The target is a helicase from Endozoicomonas, or possibly one domain of it.

Target sequence: MKFRMLLWILGQMMKRASKKSAAFQKTLKDQNLTFQLSSKDGVARHFVVKDEKVYPKSGTTSEPTFELSFSSAKKGFEILTAKKSQVAFMKGVQEKDIIASGDLSKIMWFQSMTAAMKR

Starting minibinder: NKESEVEAIERIIEKLLALKQKVFPIFFLILVKGDKLSEEQKKKLVDIFERFQDFIDELIEKVEEEIEEAQ

Predicted starting complex, target first:
């Protein structure tokens, strides 16, 4: 429940930041990709990034540029809402609570983009 | 003057935040590409990353205190 709502809220925050935040807008420059955030227990959203905008979409897509798959919705919520987001992400990958797949350079972009959104 | 001092301090904070961002991909690539690393070594790598992030966060906090005192 919480993770599904969080992914929807995250999409709304990205849309707002694309219009209001210069730091966030810079991270979108020249980006054209689709990323997916999901959990093993069945929660999923994907996000189309193009033309310096973000288009949140419900559910899964067949060929995302990258995907972050969380071991559970509970873990996904805990990691994405952690105060020290980069540390939580790194621990999640090390502990296999996050399975990262796809384009590694875009996964690193995702971390810089989310850091810019929190500023 | 206080305005120039505040601007210099803010620039230091920006550099510290940028450093945090630049270090992340280095550790991430080592973590995911390090096929030969044991689970213990991976845990140590992540512990080192956490210590670095905490150290930078402490520096930023101290620099922010300088801004408050300058105003």
């Amino acid at each position: 429940m919480k993770f599904r709502m969080l992914l929807w809220i995250l999409g709304q925050m990205m849309k707002r930041a694309s219009k209001k935040s210069a730091a966030f807008q810079k991270t979108l420059k020249d980006q054209n990709l689709t990323f997916q955030l999901s959990s093993k227990d069945g929660v999923a959203r994907h996000f189309v990034v193009k033309d310096e905008k973000v288009y949140p979409k419900s559910g899964t897509t067949s060929e995302p540029t990258f995907e972050l798959s969380f071991s559970s919705a509970k873990k996904g919520f805990e990691i994405l809402t952690a105060k020290k987001s980069q540390v939580a992400f790194m621990k999640g990958v090390q502990e296999k609570d996050i399975i990262a797949s796809g384009d590694l350079s875009k996964i690193m972009w995702f971390q810089s983009m989310t850091a810019a959104m929190k500023r | 003057n206080k305005e120039s001092e505040v601007e210099a301090i803010e620039r230091i904070i920006e550099k510290l935040l940028a450093l945090k961002q630049k270090v992340f991909p280095i550790f991430f690539l080592i973590l995911v590409k390090g096929d030969k690393l044991s689970e213990e070594q991976k845990k140590k790598l992540v512990d080192i990353f956490e210590r670095f992030q905490d150290f930078i966060d402490e520096l930023i906090e101290k620099v922010e205190e300088e801004i408050e005192e300058a105003q």

All structures and changes in binding described here are computed predictions, not measurements.

The first trial applies F24->M/F28->A to the starting design, the initial baseline, and the variant is predicted to bind much more weakly. Both phenylalanines project from the binder's first helix onto a hydrophobic target patch around F89, M90 and M108. M24 keeps most of its contacts, but A28 loses target L104, I107 and M108 and only grazes the rest. Binder F27 now meets target M90, apparently too little to replace the rings.

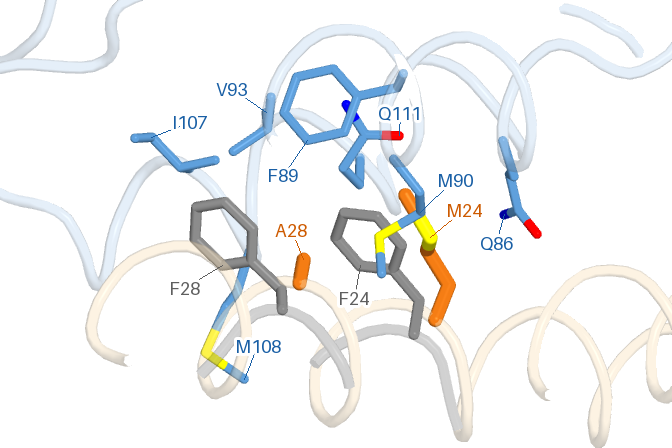
F24->M/F28->A, with old side chains in gray, new ones in orange and target residues, including F89, M90 and M108, in blue. Only one of the repeated predictions is pictured each time, with dashes for its possible hydrogen bonds; only those that persist from model to model count as bonds in the text.

With L31->N/F49->M, the modelled interface deteriorates sharply. Polar N31 retains target M90 but loses V93 and Q94, while M49, on the second helix, loses target Q86. The salt bridge from binder E39 to target K96 also disappears. Poorer packing is a likely cause, though the two mutations cannot be separated.

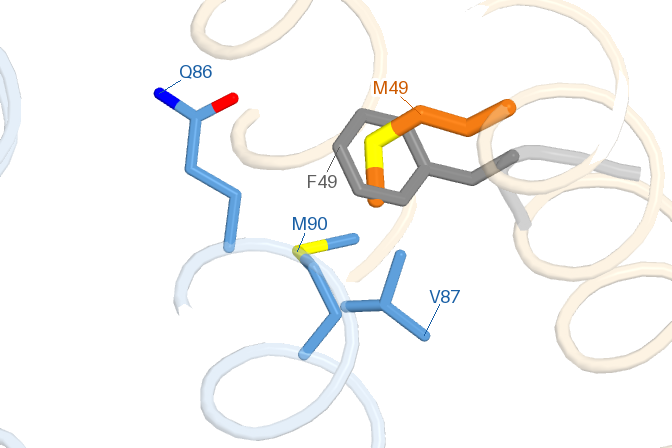
F49->M beside target Q86, V87 and M90.

Q21->D/Q53->M comes out ahead in the prediction. D21 preserves the hydrogen bond to target Q86, and its negative charge adds a salt bridge with target R119. M53 gives up its own hydrogen bond to Q86 but offers target V87 a nonpolar partner. Either change could supply the gain, and both enter the baseline.

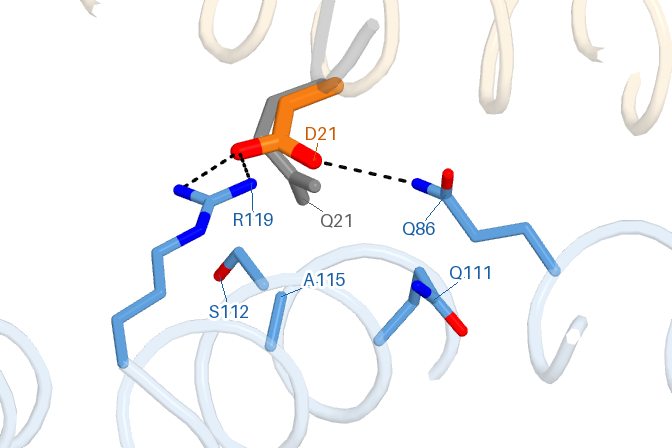
Q21->D near target Q86, Q111 and R119.

F24->I/L29->D ranks worse than this new baseline. The smaller I24 no longer reaches target F89 or Q111, and D29 abandons the leucine's contact with target M108, a poor partner for a carboxylate. Binder D21 also loses its polar links, so both packing and electrostatics may contribute.

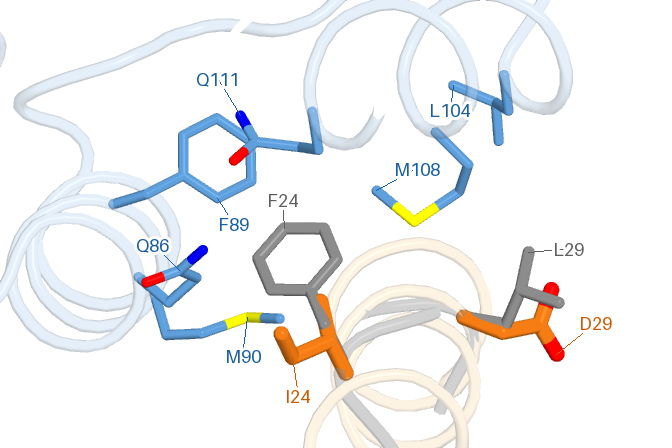
F24->I/L29->D with target F89, M90, M108 and Q111.

The charge-preserving pair K20->R/K33->R is predicted to be damaging. Whether lysine or arginine, binder position 20 only brushes target Q86, as position 33 does target L104. These contacts do not explain the decline.

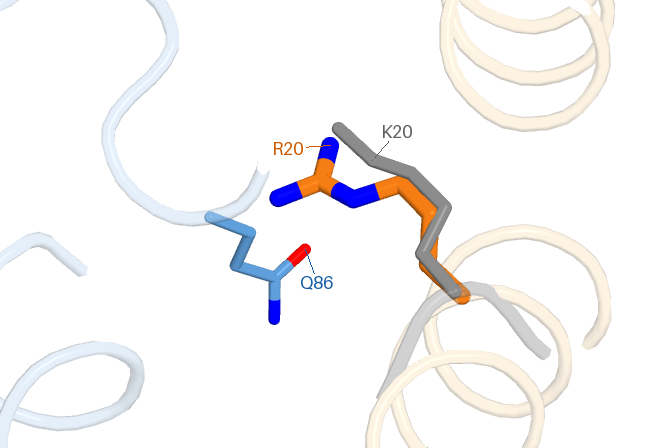
K20->R next to target Q86.

P25->L/K42->N falls far behind in the prediction. L25 rests on target M108 as the proline does, and position 42 remains marginal to target Q94. However, binder F28 and L29 both lose M108, and D21 loses its salt bridge. The bulkier leucine may displace its neighbours, although an effect of N42 cannot be excluded.

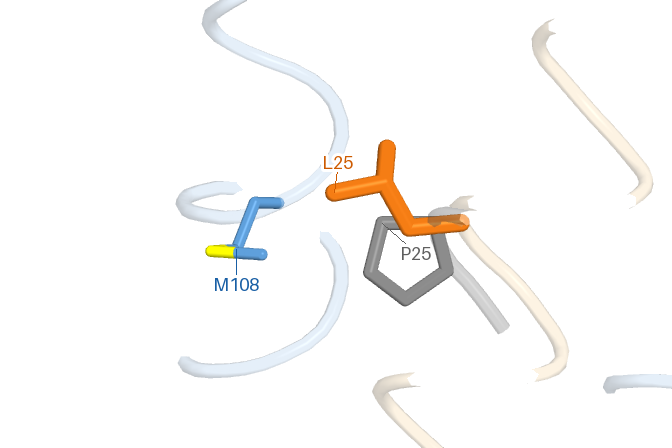
P25->L against target M108.

The K20->I/F24->T variant is predicted to bind more weakly. Position 20 stays peripheral, while the small, polar T24 loses target F89 and merely skims Q86, M90 and Q111. Together with the methionine and isoleucine variants, this suggests that position 24 benefits from a broad aromatic ring.

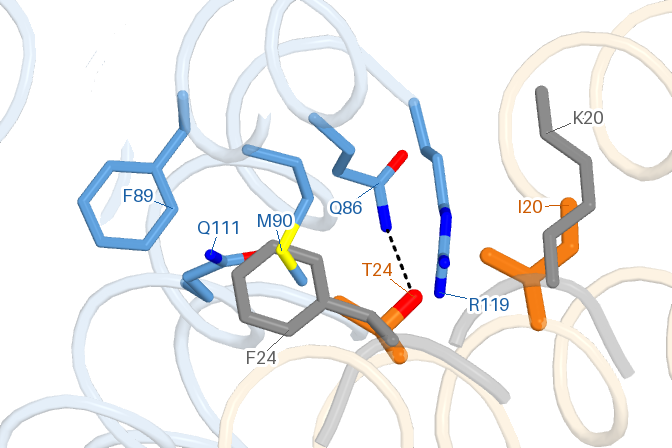
K20->I/F24->T near target Q86, F89, M90 and Q111.

With L31->A/E39->D, the modelled interface deteriorates. D39 maintains the salt bridge with target K96, whereas A31 is too short to cover target M90, V93 and Q94 as leucine does. The missing packing is therefore the more plausible cause.

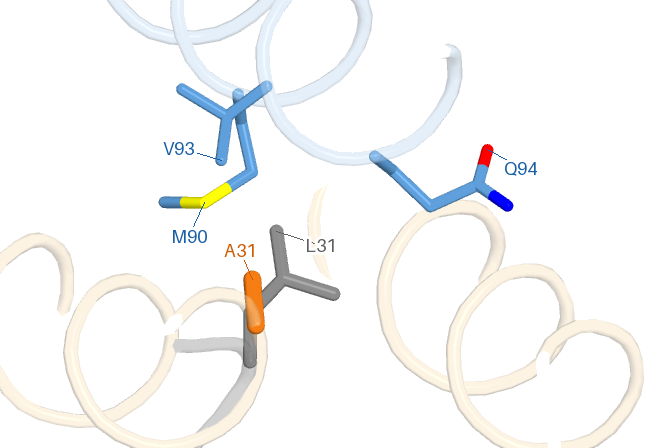
L31->A facing target M90, V93 and Q94.

F27->Y/E50->N ranks far worse. Y27 moves into fuller contact with target M90, but neutral N50 cannot sustain the glutamate's salt bridges with target K84 and K91. Binder F28 also leaves target F89, M90 and L104. The new contacts along the first helix apparently fail to offset the lost charge pairing and disturbed core.

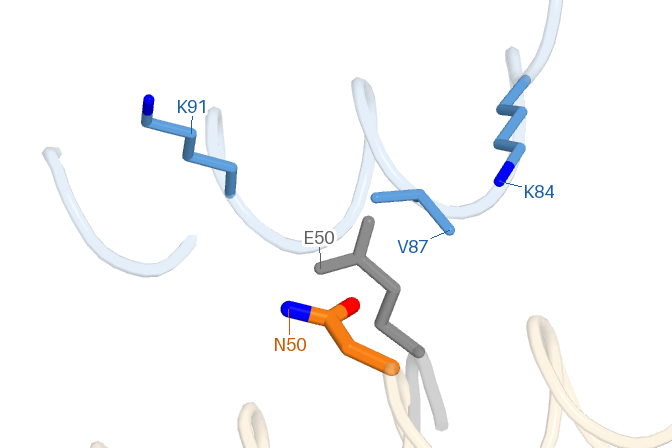
E50->N with target K84, V87 and K91.

K20->S/D21->Q is predicted to be highly damaging. The restored glutamine hydrogen-bonds to target Q111 in place of the aspartate's links to Q86 and R119, and binder E50 loses target K84. Since S20 remains marginal, the result hints that D21 contributes to the earlier gain, without isolating it.

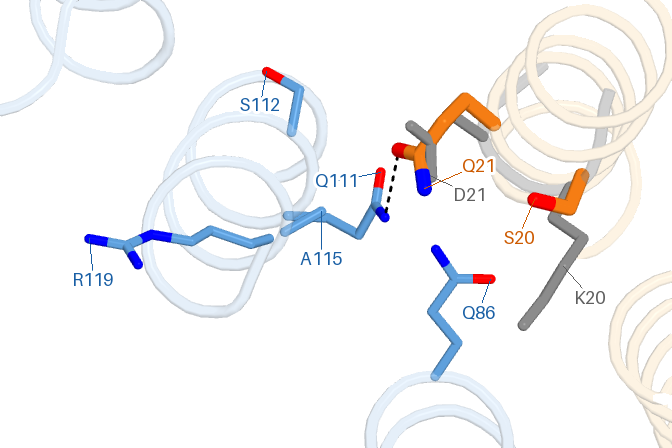
K20->S/D21->Q near target Q86, Q111 and R119.

L31->W/K42->F comes out far behind in the prediction. In the baseline, L31 fits against target M90, V93 and Q94, with binder K42 at the fringe of Q94. The large rings may be hard to accommodate, but the variant's placement is too uncertain to support an explanation from contacts.

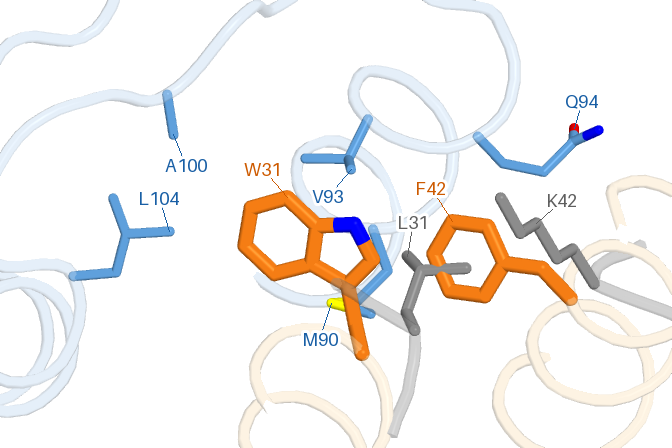
L31->W/K42->F with target M90, V93 and Q94.

E39->Q/K42->S is predicted to bind more weakly. Neutral Q39 forfeits the salt bridge with target K96, and binder E50 loses its bridge to target K84. S42, like the lysine, hardly engages target Q94, so the lost charge pairs are the likelier explanation.

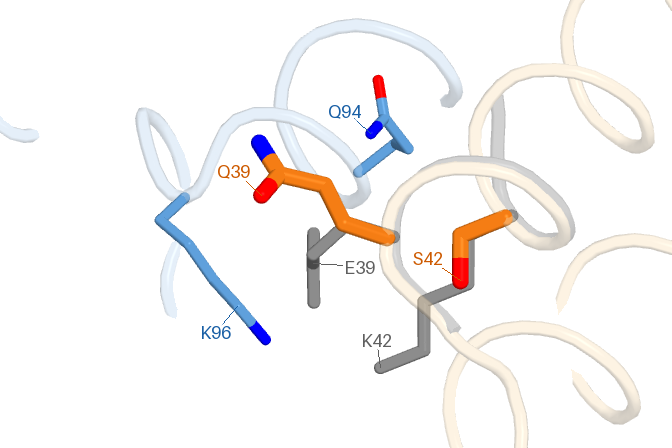
E39->Q/K42->S beside target Q94 and K96.

With K43->Y/F49->W, the modelled interface deteriorates markedly. Y43 adds a hydrogen bond to target E95, and W49 keeps target Q86, V87 and M90. Elsewhere on the binder's second helix, however, E39, V46 and E50 lose target K96, K91 and K84, respectively. The added bulk may shift this helix away from the lysines.

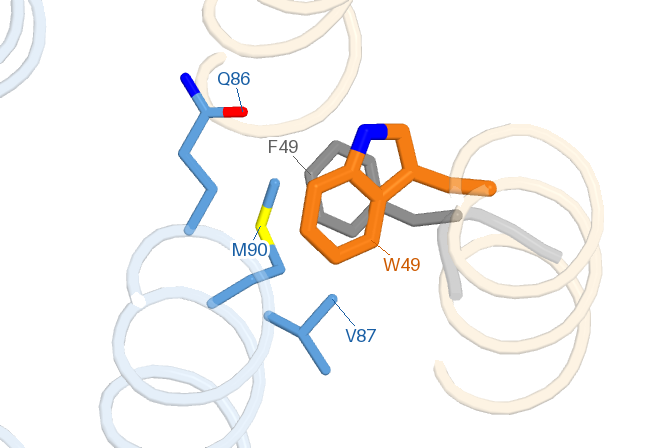
F49->W against target Q86, V87 and M90.

F27->Y/L31->F is predicted to bind much more weakly. Position 27 remains at the margin of target M90. F31 keeps target V93 and Q94 but loses M90, which binder V46 also leaves. A rigid ring may fit this site less well than a branched leucine, despite being hydrophobic too.

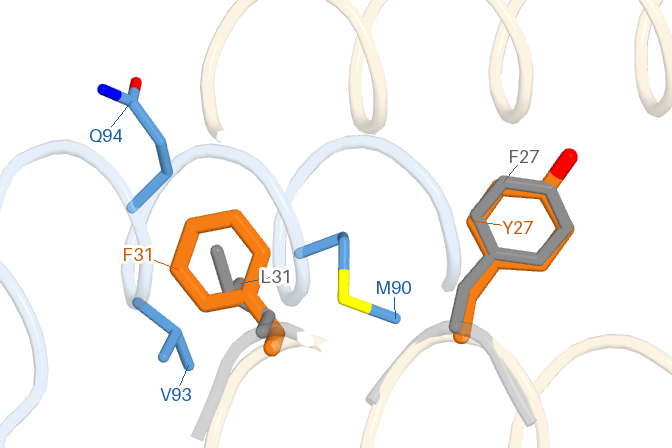
F27->Y/L31->F around target M90, V93 and Q94.

L29->V/V46->K ranks much worse. V29 still meets target M108, but K46 loses target M90 and K91, retaining only Q94. Binder L31 and E50 also lose contacts. A positive charge is probably ill suited to a site between a methionine and another lysine.

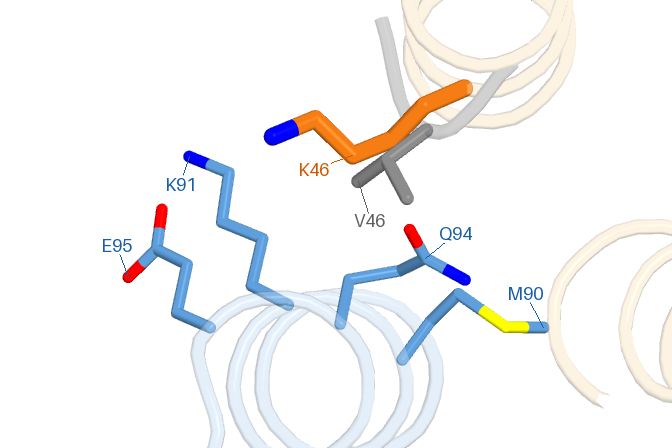
V46->K near target M90, K91 and Q94.

L17->E/K43->T comes out behind in the prediction. Despite its complementary charge, E17 forms no salt bridge with target R119 and only grazes it, as leucine does. The shorter T43 loses most of the lysine's packing against target Q94, which may account for the decline.

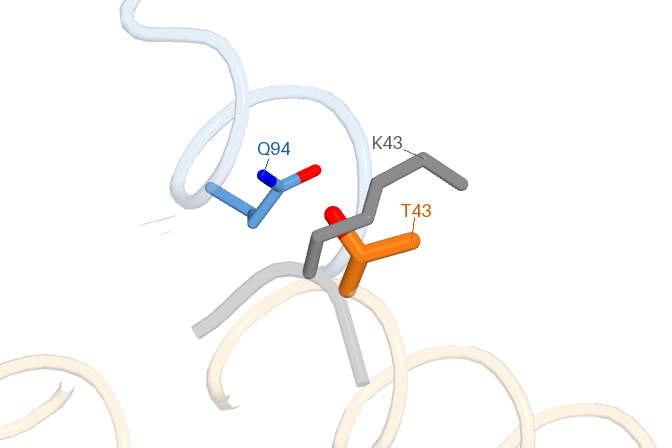
K43->T next to target Q94.

D21->W/F49->Q ranks far worse than the baseline. W21 spreads over target Q86, Q111 and A115 but gives up the aspartate's hydrogen bond and salt bridge. Polar Q49 keeps target M90 and loses Q86 and V87. The tryptophan's added surface apparently cannot make up for the losses at the two sites.

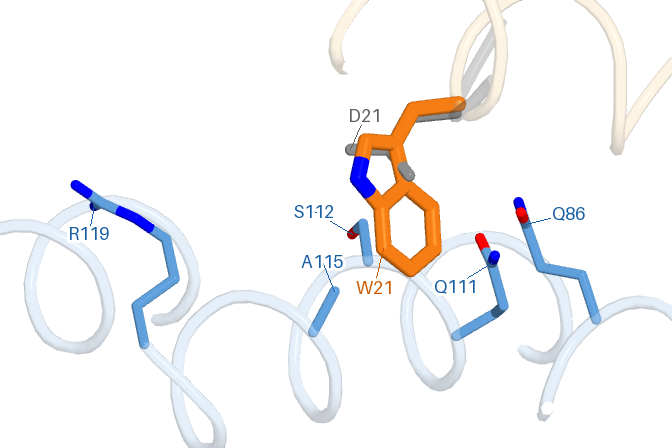
D21->W near target Q86, Q111, A115 and R119.

L17->D/K43->H is predicted to be strongly damaging. H43 gains a hydrogen bond to target Q94, but D17 has no lasting contact with the target. Binder D21 and E39 lose their salt bridges and F28 loses target L104, dispersed losses that seem to outweigh the new bond.

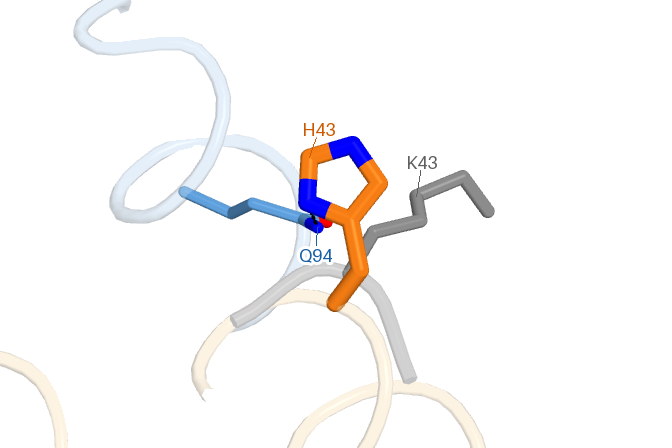
K43->H beside target Q94.

L17->Y/P25->A is predicted to bind more tightly. Y17 lies against target R119, which leucine scarcely reaches, and an aromatic face plausibly suits arginine's flat, charged group. A25 keeps target M108 and may relieve the strain that proline puts on a helix. Binder F24 gains contact with M108, while D21 loses its R119 salt bridge and meets target S112. Neither mutation can be credited alone, and both are carried forward.

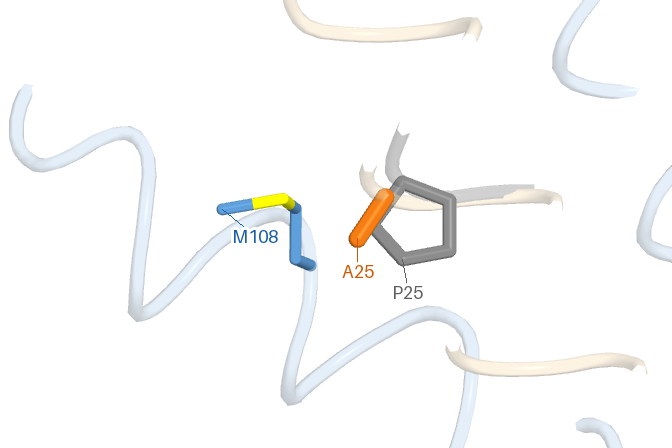
P25->A against target M108.

The best design overall carries L17->Y/Q21->D/P25->A/Q53->M. It ranks better than the starting design, and its interface is predicted with confidence.

Final minibinder: NKESEVEAIERIIEKLYALKDKVFAIFFLILVKGDKLSEEQKKKLVDIFERFMDFIDELIEKVEEEIEEAQ

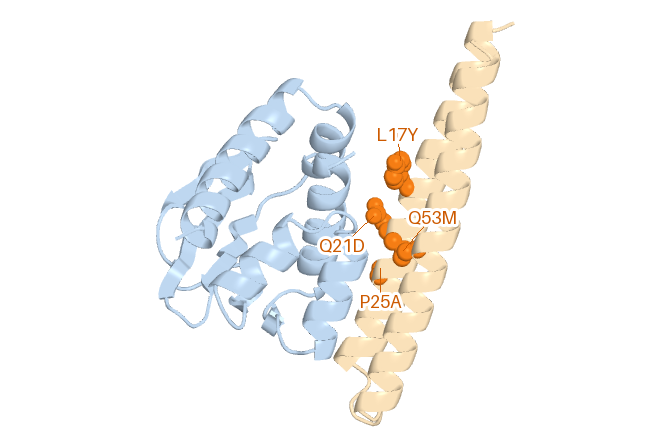
The final complex, with the target in pale blue, the binder in pale orange and the side chains that differ from the start as orange spheres.

Against this target, the predictions favor a hydrophobic core in which binder F24 and F28 cover the patch around target F89, M90 and M108, while binder L31, V46 and F49 surround M90. Phenylalanine appears best suited to positions 24, 28 and 49, and branched aliphatic side chains to 31 and 46. At the rim, they favor acidic residues at binder positions 39 and 50, paired with target K96 and K91; binder D54, never varied, pairs with target K84. The favored additions are an aromatic ring at 17 against target R119, aspartate at 21 beside target Q86, a small side chain at 25 against target M108 and methionine at 53 on target V87.

Because every trial changes two residues, these preferences remain inferences. The predictions argue against shrinking the core side chains or making them polar, placing larger rings at 31 or 49, putting a positive charge at 46, and neutralizing the acidic residues at 21, 39 or 50.